A binder for this site on a eukaryotic thioredoxin-like protein must cover exposed nonpolar side chains while satisfying the polar groups around them. Methionine, leucine, isoleucine and phenylalanine project from the target's strands, and the neighbouring loops present charges, amides and open backbone that need partners once water is displaced.

Target sequence: MSYVLQHLHNGWQVDQAILVEEDKAVVIRFGHDWDPQCMKMDEILYGIADKVKNFAVFYVVDISEVPDFNKMYELYDPCTVMFFYRNKHIMIDLGTGNNNKINWALEDKQEMIDIVETVYRGARKGRGLVISPKDYSTKYRY

Starting minibinder, 94 residues: SGYPYNLEGMKELIRVLLGDEELADILIEAIKENFDKEDVDRYFERNKKKGISFEEAVRNFIKSFLVVLRRQGRILEGKIAEKFIEKVEKAIRQ

The two are predicted to dock like this:
């Protein structure tokens, strides 16, 4: 099941969506609407969009339709979520070793709210790197 | 091999990893332009608590930062020194 989120259909639209937003975090899910991981993530994003609308805006991008960023952002996972603020990519330490993206389907709406709020609050203060409130590392399972 | 587990230690390790003084200077300045010391040190504190080696934490930070640099090249002049990014990427992948 695909949730209705605003789609961007080419590289120019992606660049404009990131550029024009002066006061909110821009959150982009890259992938495919039909991918099971994207479907799980999109349910989370759709479910929280109204709750975070004062400080975040959400978009989805099909990585076959818009291949412009695939190499640049290393969009090799089925589902990738990235964060931007005032035309800058915001790094986030999630504990995974990859500080650029969420590349798995989160299962908890409140966790995503907390992440988006953390990005917004830090980026608004001019920070290029924020620390996720929860550590998503799997290294300690061994 | 006791690097300080912070931004100053990262600068030292970058010089060793890259082996090219000019390349290292450029990367170090780019890092200083994009991040506050306090935020970088907090990143390292979290990694240290998890038992991540300093070398791994630095490599992960730089690998992530290369994505920031790629985007900056797209929006600033439409050109970025891709050879610079490739050289840094190769140096940290060891």

All structures and effects on binding described here come from computational prediction, so they are plausible estimates and have not been measured.

In the starting model, binder residues F35, F61, S64 and V68 gather around target M91. The binder's third helix runs past target R127, D93 and D135, while its fourth reaches N99, N100, Y73 and F84. Each candidate is made from the best design so far, the incumbent, and compared with it.

The first candidate substitutes V to M at position 67, in the fourth helix, and predicted affinity falls. Valine rests against target Y73 and N100; methionine keeps both and extends to E74 and H89. Nearby, binder R71 gains a salt bridge to target D15 but loses its hydrogen bond to Y73 and its contact with F84, suggesting that the longer side chain unsettles its neighbour.

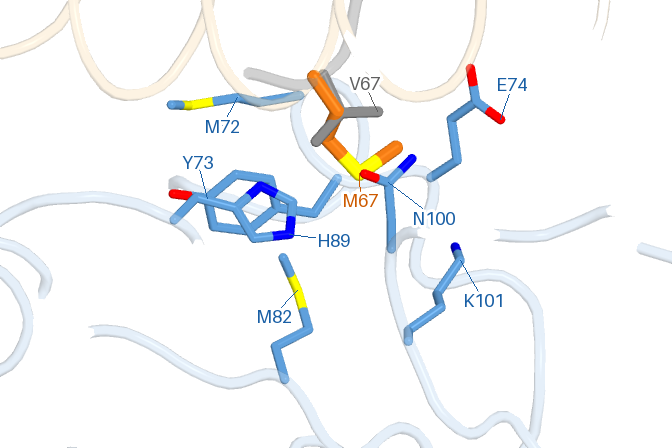
V to M at position 67, with the old side chain in gray, the new one in orange and target residues, including Y73, E74, H89 and N100, in blue. Here and below, any dashes link polar atoms that lie close in one sampled model; some don't hold up in repeat predictions, and the text doesn't count them.

Changing R to Q at position 46, in the third helix, leaves predicted affinity about the same. Glutamine retains contact with target I131 but gives up arginine's hydrogen bonds to the backbone of D93 and S132. Binder N47 and K50 now engage target D93, the lysine losing its bonds to G95 and D135, and this rearrangement may compensate.

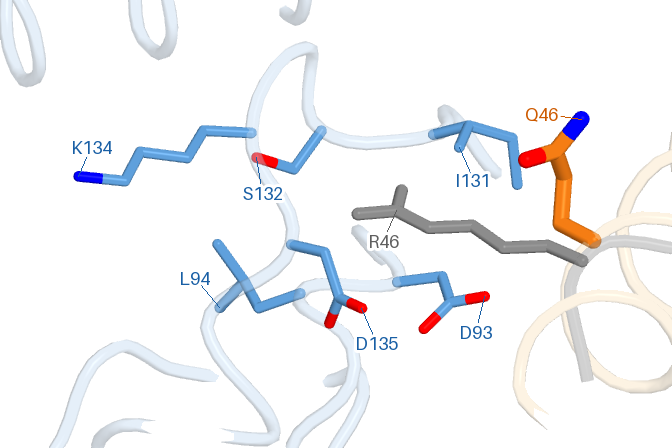
R to Q at position 46, near target D93, I131, S132 and D135.

The loop substitution R to Y at position 74 is predicted neither to stabilize nor to destabilize the complex appreciably. Arginine pairs with target D15 and lies against F69 and M72, whereas tyrosine finds no lasting partner. Binder R70 also loses hold of target M72, so this group of contacts appears dispensable.

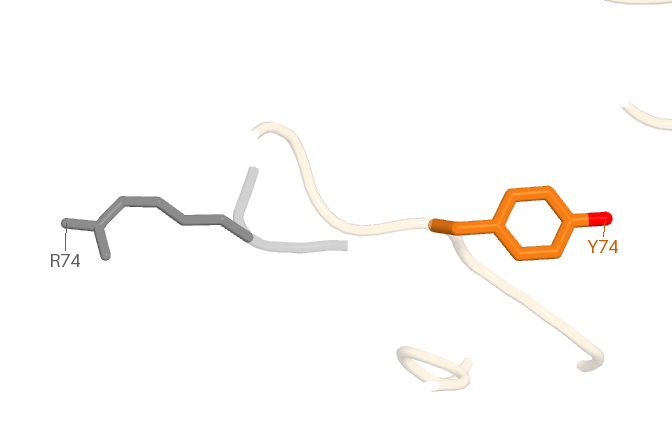
R to Y at position 74, with the old binder superimposed on the new pose and no target residue near enough to draw.

With F to I at position 35, also in a loop, predicted affinity falls sharply. The phenyl ring spans target M91, G128 and L129, but the smaller, branched isoleucine reaches only L129. The binder shifts: its E33 and N34 form backbone hydrogen bonds along target residues 127 to 129, and its D39 loses the salt bridge to R127. The ring probably anchors the original pose.

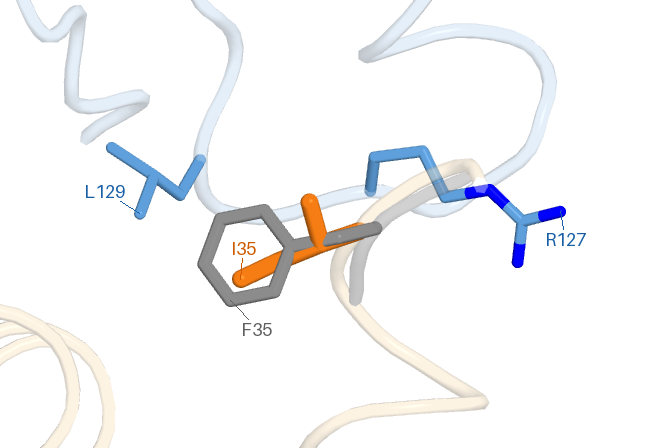
F to I at position 35, near target R127 and L129, with the old binder superimposed on the new pose.

The next candidate carries I to W at position 52, and predicted affinity holds steady. This loop isoleucine has no persistent contact, while tryptophan reaches target G97. Binder R46 gains a salt bridge to target D93, but binder S64 loses a hydrogen bond to the backbone of target N99, among other exchanges that may cancel out. The starting design remains the incumbent.

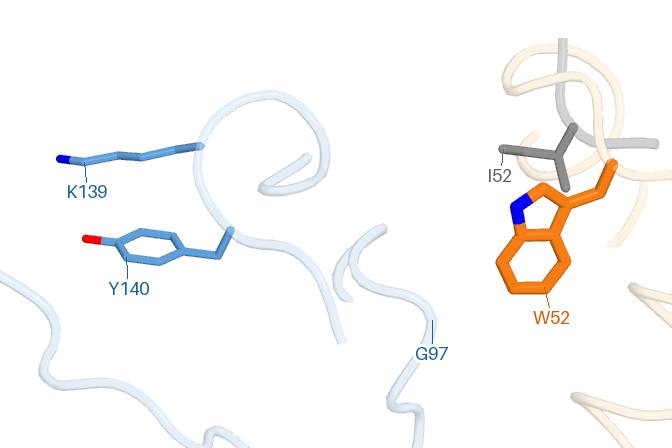
I to W at position 52, near target G97, K139 and Y140.

Substituting D to Y at position 36 is predicted to stabilize the complex. Aspartate at this loop position has no regular partner. Tyrosine lies against target G126 and R127 and hydrogen-bonds to the backbone of K125, plausibly because a flat ring tipped with a hydroxyl suits an open, glycine-containing loop. Elsewhere, binder R46 trades its bond to target S132 for a salt bridge with D93. This candidate becomes the incumbent.

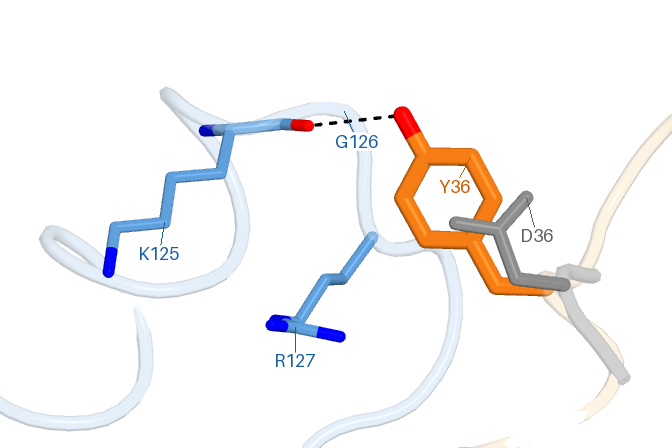
D to Y at position 36, beside target K125, G126 and R127.

On that background, F to Y at position 61, in the fourth helix, makes little difference to predicted affinity. Either ring contacts target M91, and tyrosine also reaches L129. Binder F65, which touches M91 in the incumbent, no longer does, so packing seems to be redistributed without net benefit.

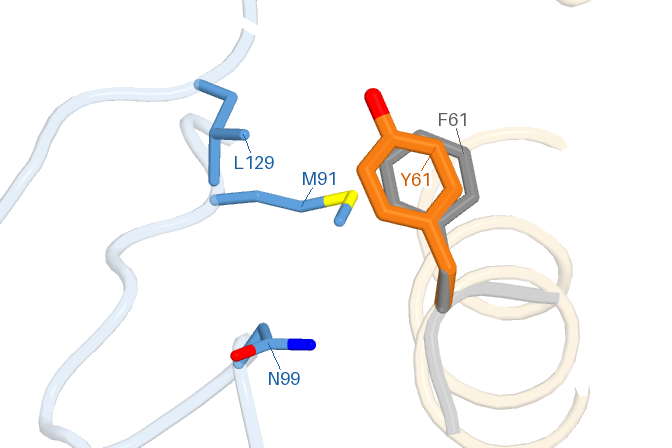
F to Y at position 61, near target M91, N99 and L129.

One candidate combines Y to H at position 36 with F to W at position 65, and the pair is predicted to destabilize the complex. Histidine contacts and hydrogen-bonds to target R127 but lacks tyrosine's reach to K125 and G126. In the fourth helix, tryptophan meets target M91 as phenylalanine does, while binder R71 loses its hydrogen bond to target Y73. Reduced loop coverage, added bulk or both could be responsible.

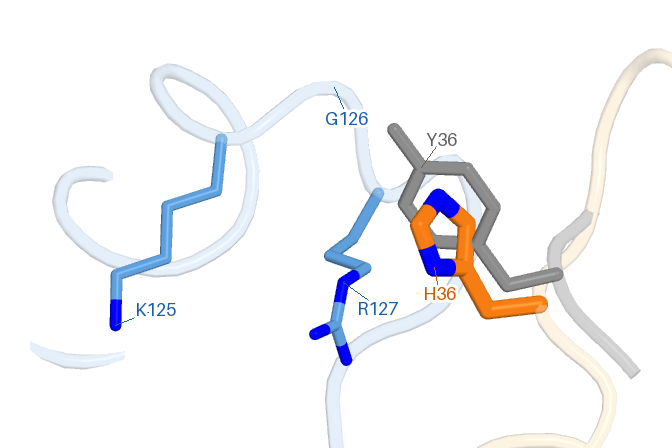
Y to H at position 36, beside target K125, G126 and R127.

Predicted affinity is essentially unchanged by N to S at position 60, in the fourth helix. Asparagine sits against target G97, whereas the shorter serine only grazes G97 and N99. The original contact apparently contributes little.

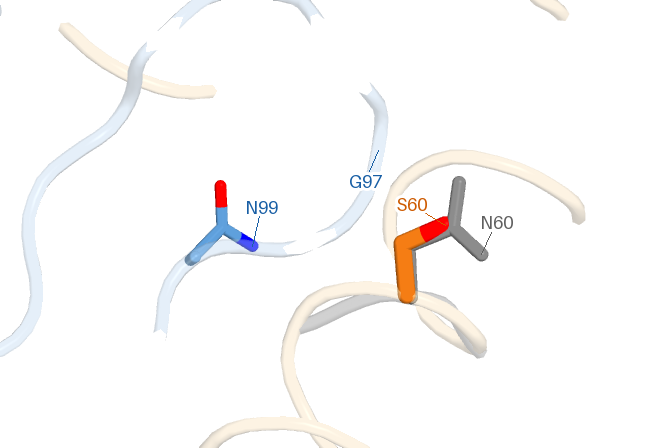
N to S at position 60, near target G97 and N99.

Pairing N to S at position 60 with R to K at position 74 also leaves predicted affinity level. Serine again skims the target loop. Lysine preserves the positive charge, the salt bridge to target D15 and the contact with M72, though not that with F69. Such tolerance agrees with the earlier tyrosine result, and neither substitution is retained.

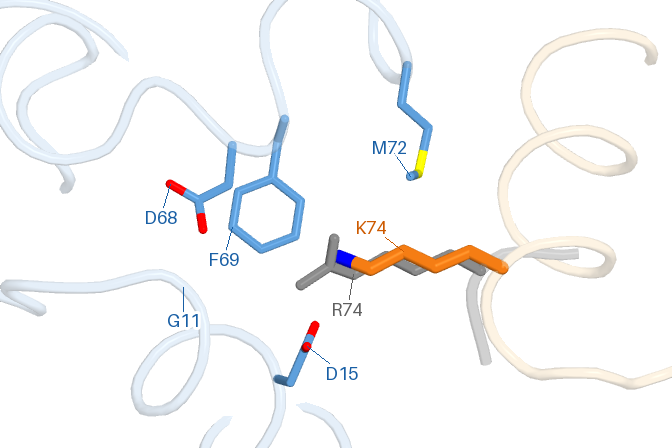
R to K at position 74, near target D15, F69 and M72.

The substitution R to K at position 71, in the fourth helix, has no clear effect on predicted affinity. Arginine lies against target Y73 and F84 and hydrogen-bonds to Y73 and to both the side chain and backbone of N87. Lysine keeps the aromatic contacts and adds H89, but bonds only to the N87 side chain. The extra packing may offset the lost hydrogen bonds.

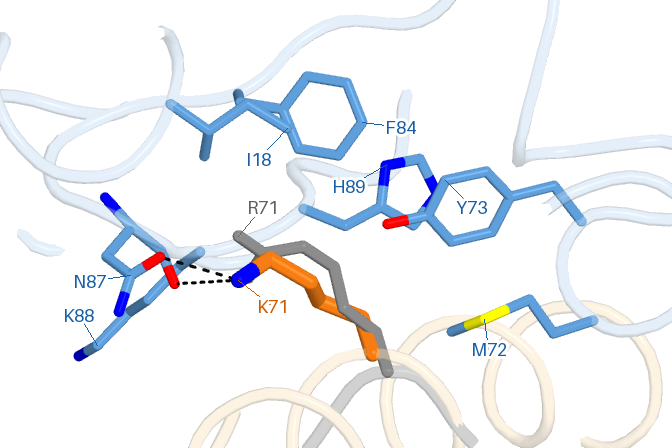
R to K at position 71, among target Y73, F84, N87 and H89.

With F to W at position 61, predicted affinity stays close to the incumbent's. The larger ring meets target M91, as phenylalanine does, and finds no further partner. Binder R46 and E56 gain salt bridges to target D135 and R141 respectively, while binder Y43 parts from target L129. The position seems to accept any of these large aromatic side chains, and phenylalanine remains.

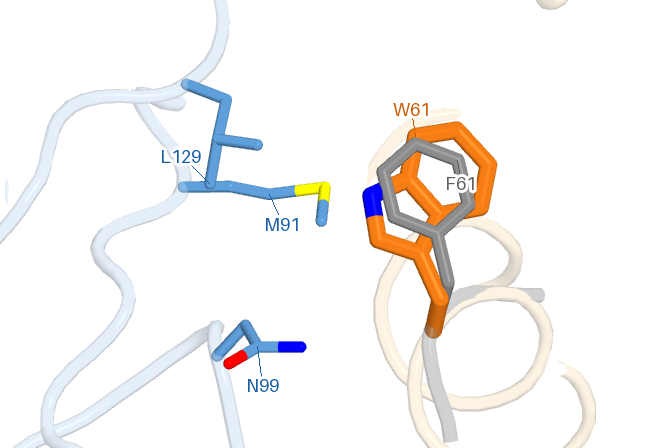
F to W at position 61, near target M91, N99 and L129.

When R to H at position 71 accompanies G to A at position 78, predicted affinity rises. Histidine preserves the hydrogen bonds to target Y73 and N87 and the contact with F84, and exchanges packing against Y73 for I18, K88 and H89. A compact polar ring may suit this partly aromatic pocket. Binder V67 also gains target H89 and binder R46 pairs with D135, while binder R74 releases D15 and F69. Alanine, like glycine, has no sustained target contact, but could steady the fifth helix. The contributions cannot be separated, and both substitutions pass into the new incumbent.

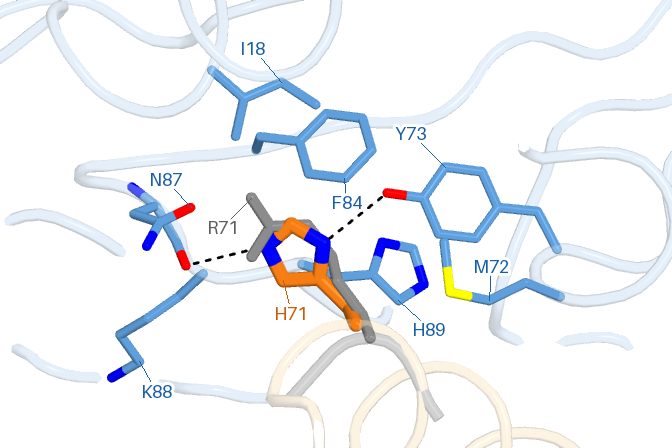
R to H at position 71, among target I18, Y73, F84, N87, K88 and H89.

Introducing N to S at position 34 together with K to Y at position 63 leaves the predicted stability of the complex much as it was. In the second helix, serine merely brushes target G128, as asparagine does. In the fourth, lysine rests against target Y142, whereas tyrosine instead touches and hydrogen-bonds to E74. One contact may simply replace another of similar worth, and the incumbent stands.

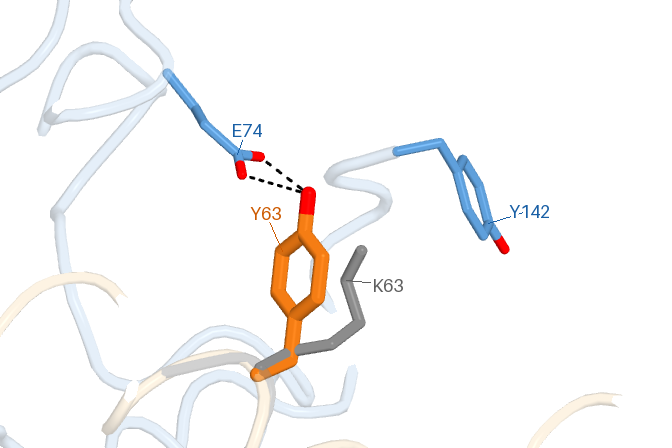
K to Y at position 63, near target E74 and Y142.

Applied to this incumbent, N to S at position 60 once more has no appreciable effect on predicted affinity. Here serine keeps the contact that asparagine makes with target G97. Since the outcome is alike whether that contact holds or loosens, the choice between these small polar residues appears unimportant, and asparagine stays.

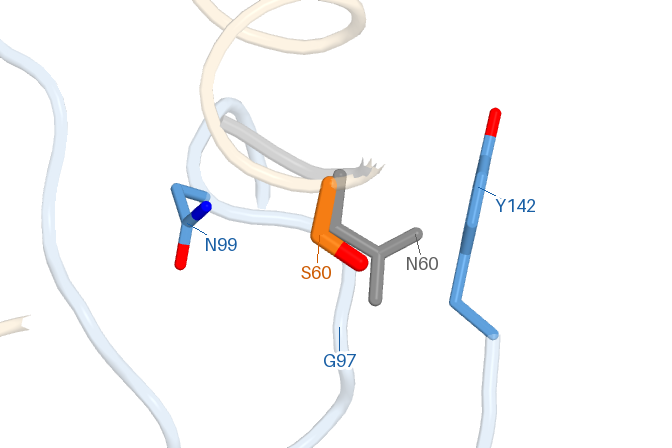
N to S at position 60, near target G97, N99 and Y142.

A candidate bearing I to Q at position 52 and F to W at position 65 is predicted to destabilize the complex. Neither loop residue at 52 engages the target persistently. Phenylalanine at 65 now only grazes target M91, while tryptophan lies against it, and binder H71 gains packing with target Y73. These added contacts do not explain the decline. Both candidates containing W65 fare worse, which suggests that its bulk is poorly accommodated, although neither isolates it.

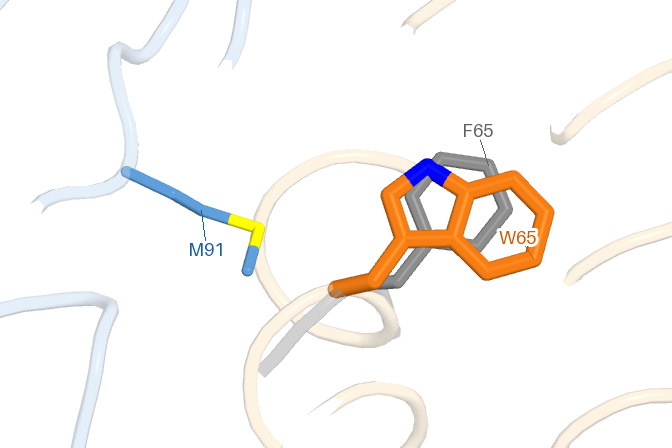
F to W at position 65, beside target M91.

The best design overall carries D to Y at position 36, R to H at position 71 and G to A at position 78. Its predicted affinity is far above that of the starting design, and its interface is modelled with confidence.

Final sequence: SGYPYNLEGMKELIRVLLGDEELADILIEAIKENFYKEDVDRYFERNKKKGISFEEAVRNFIKSFLVVLRHQGRILEAKIAEKFIEKVEKAIRQ

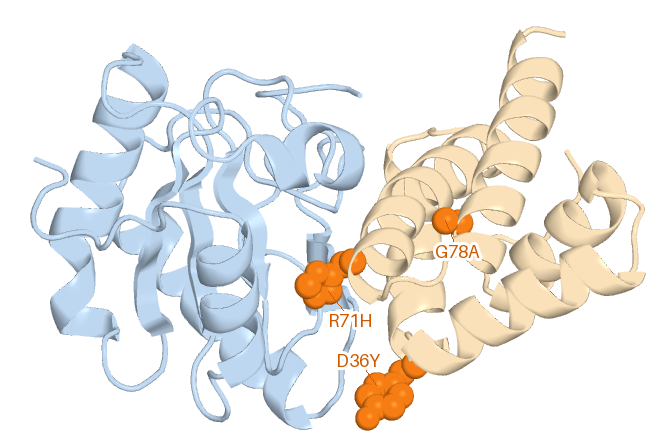
The whole final complex, with the target in pale blue, the binder in pale orange and the substituted side chains Y36, H71 and A78 as orange spheres.

The predictions favor a binder with adjacent aromatic residues in its loop: phenylalanine at 35 to cover target M91, G128 and L129, and tyrosine at 36 to lie along G126 and R127 and bond to the backbone of K125. In the fourth helix they favor a compact valine at 67 and, at 71, a side chain that can both pack against target F84 and hydrogen-bond to N87. Histidine fills that role in the best design, though its advantage is seen only together with alanine at 78.

Around these positions, an aromatic ring at binder position 61 covers target M91, with little preference among those tried. Binder D39, K50 and R70 complement the charges of target R127, D135 and E74, and binder S64 bonds to target N99 and N100, but no substitution tests these roles. Binder positions 46, 60 and 74 tolerate the changes made. The predictions argue most strongly against trading the ring at 35 for a smaller branched side chain, plainly against methionine at 67, and more tentatively against tryptophan at 65 or histidine at 36.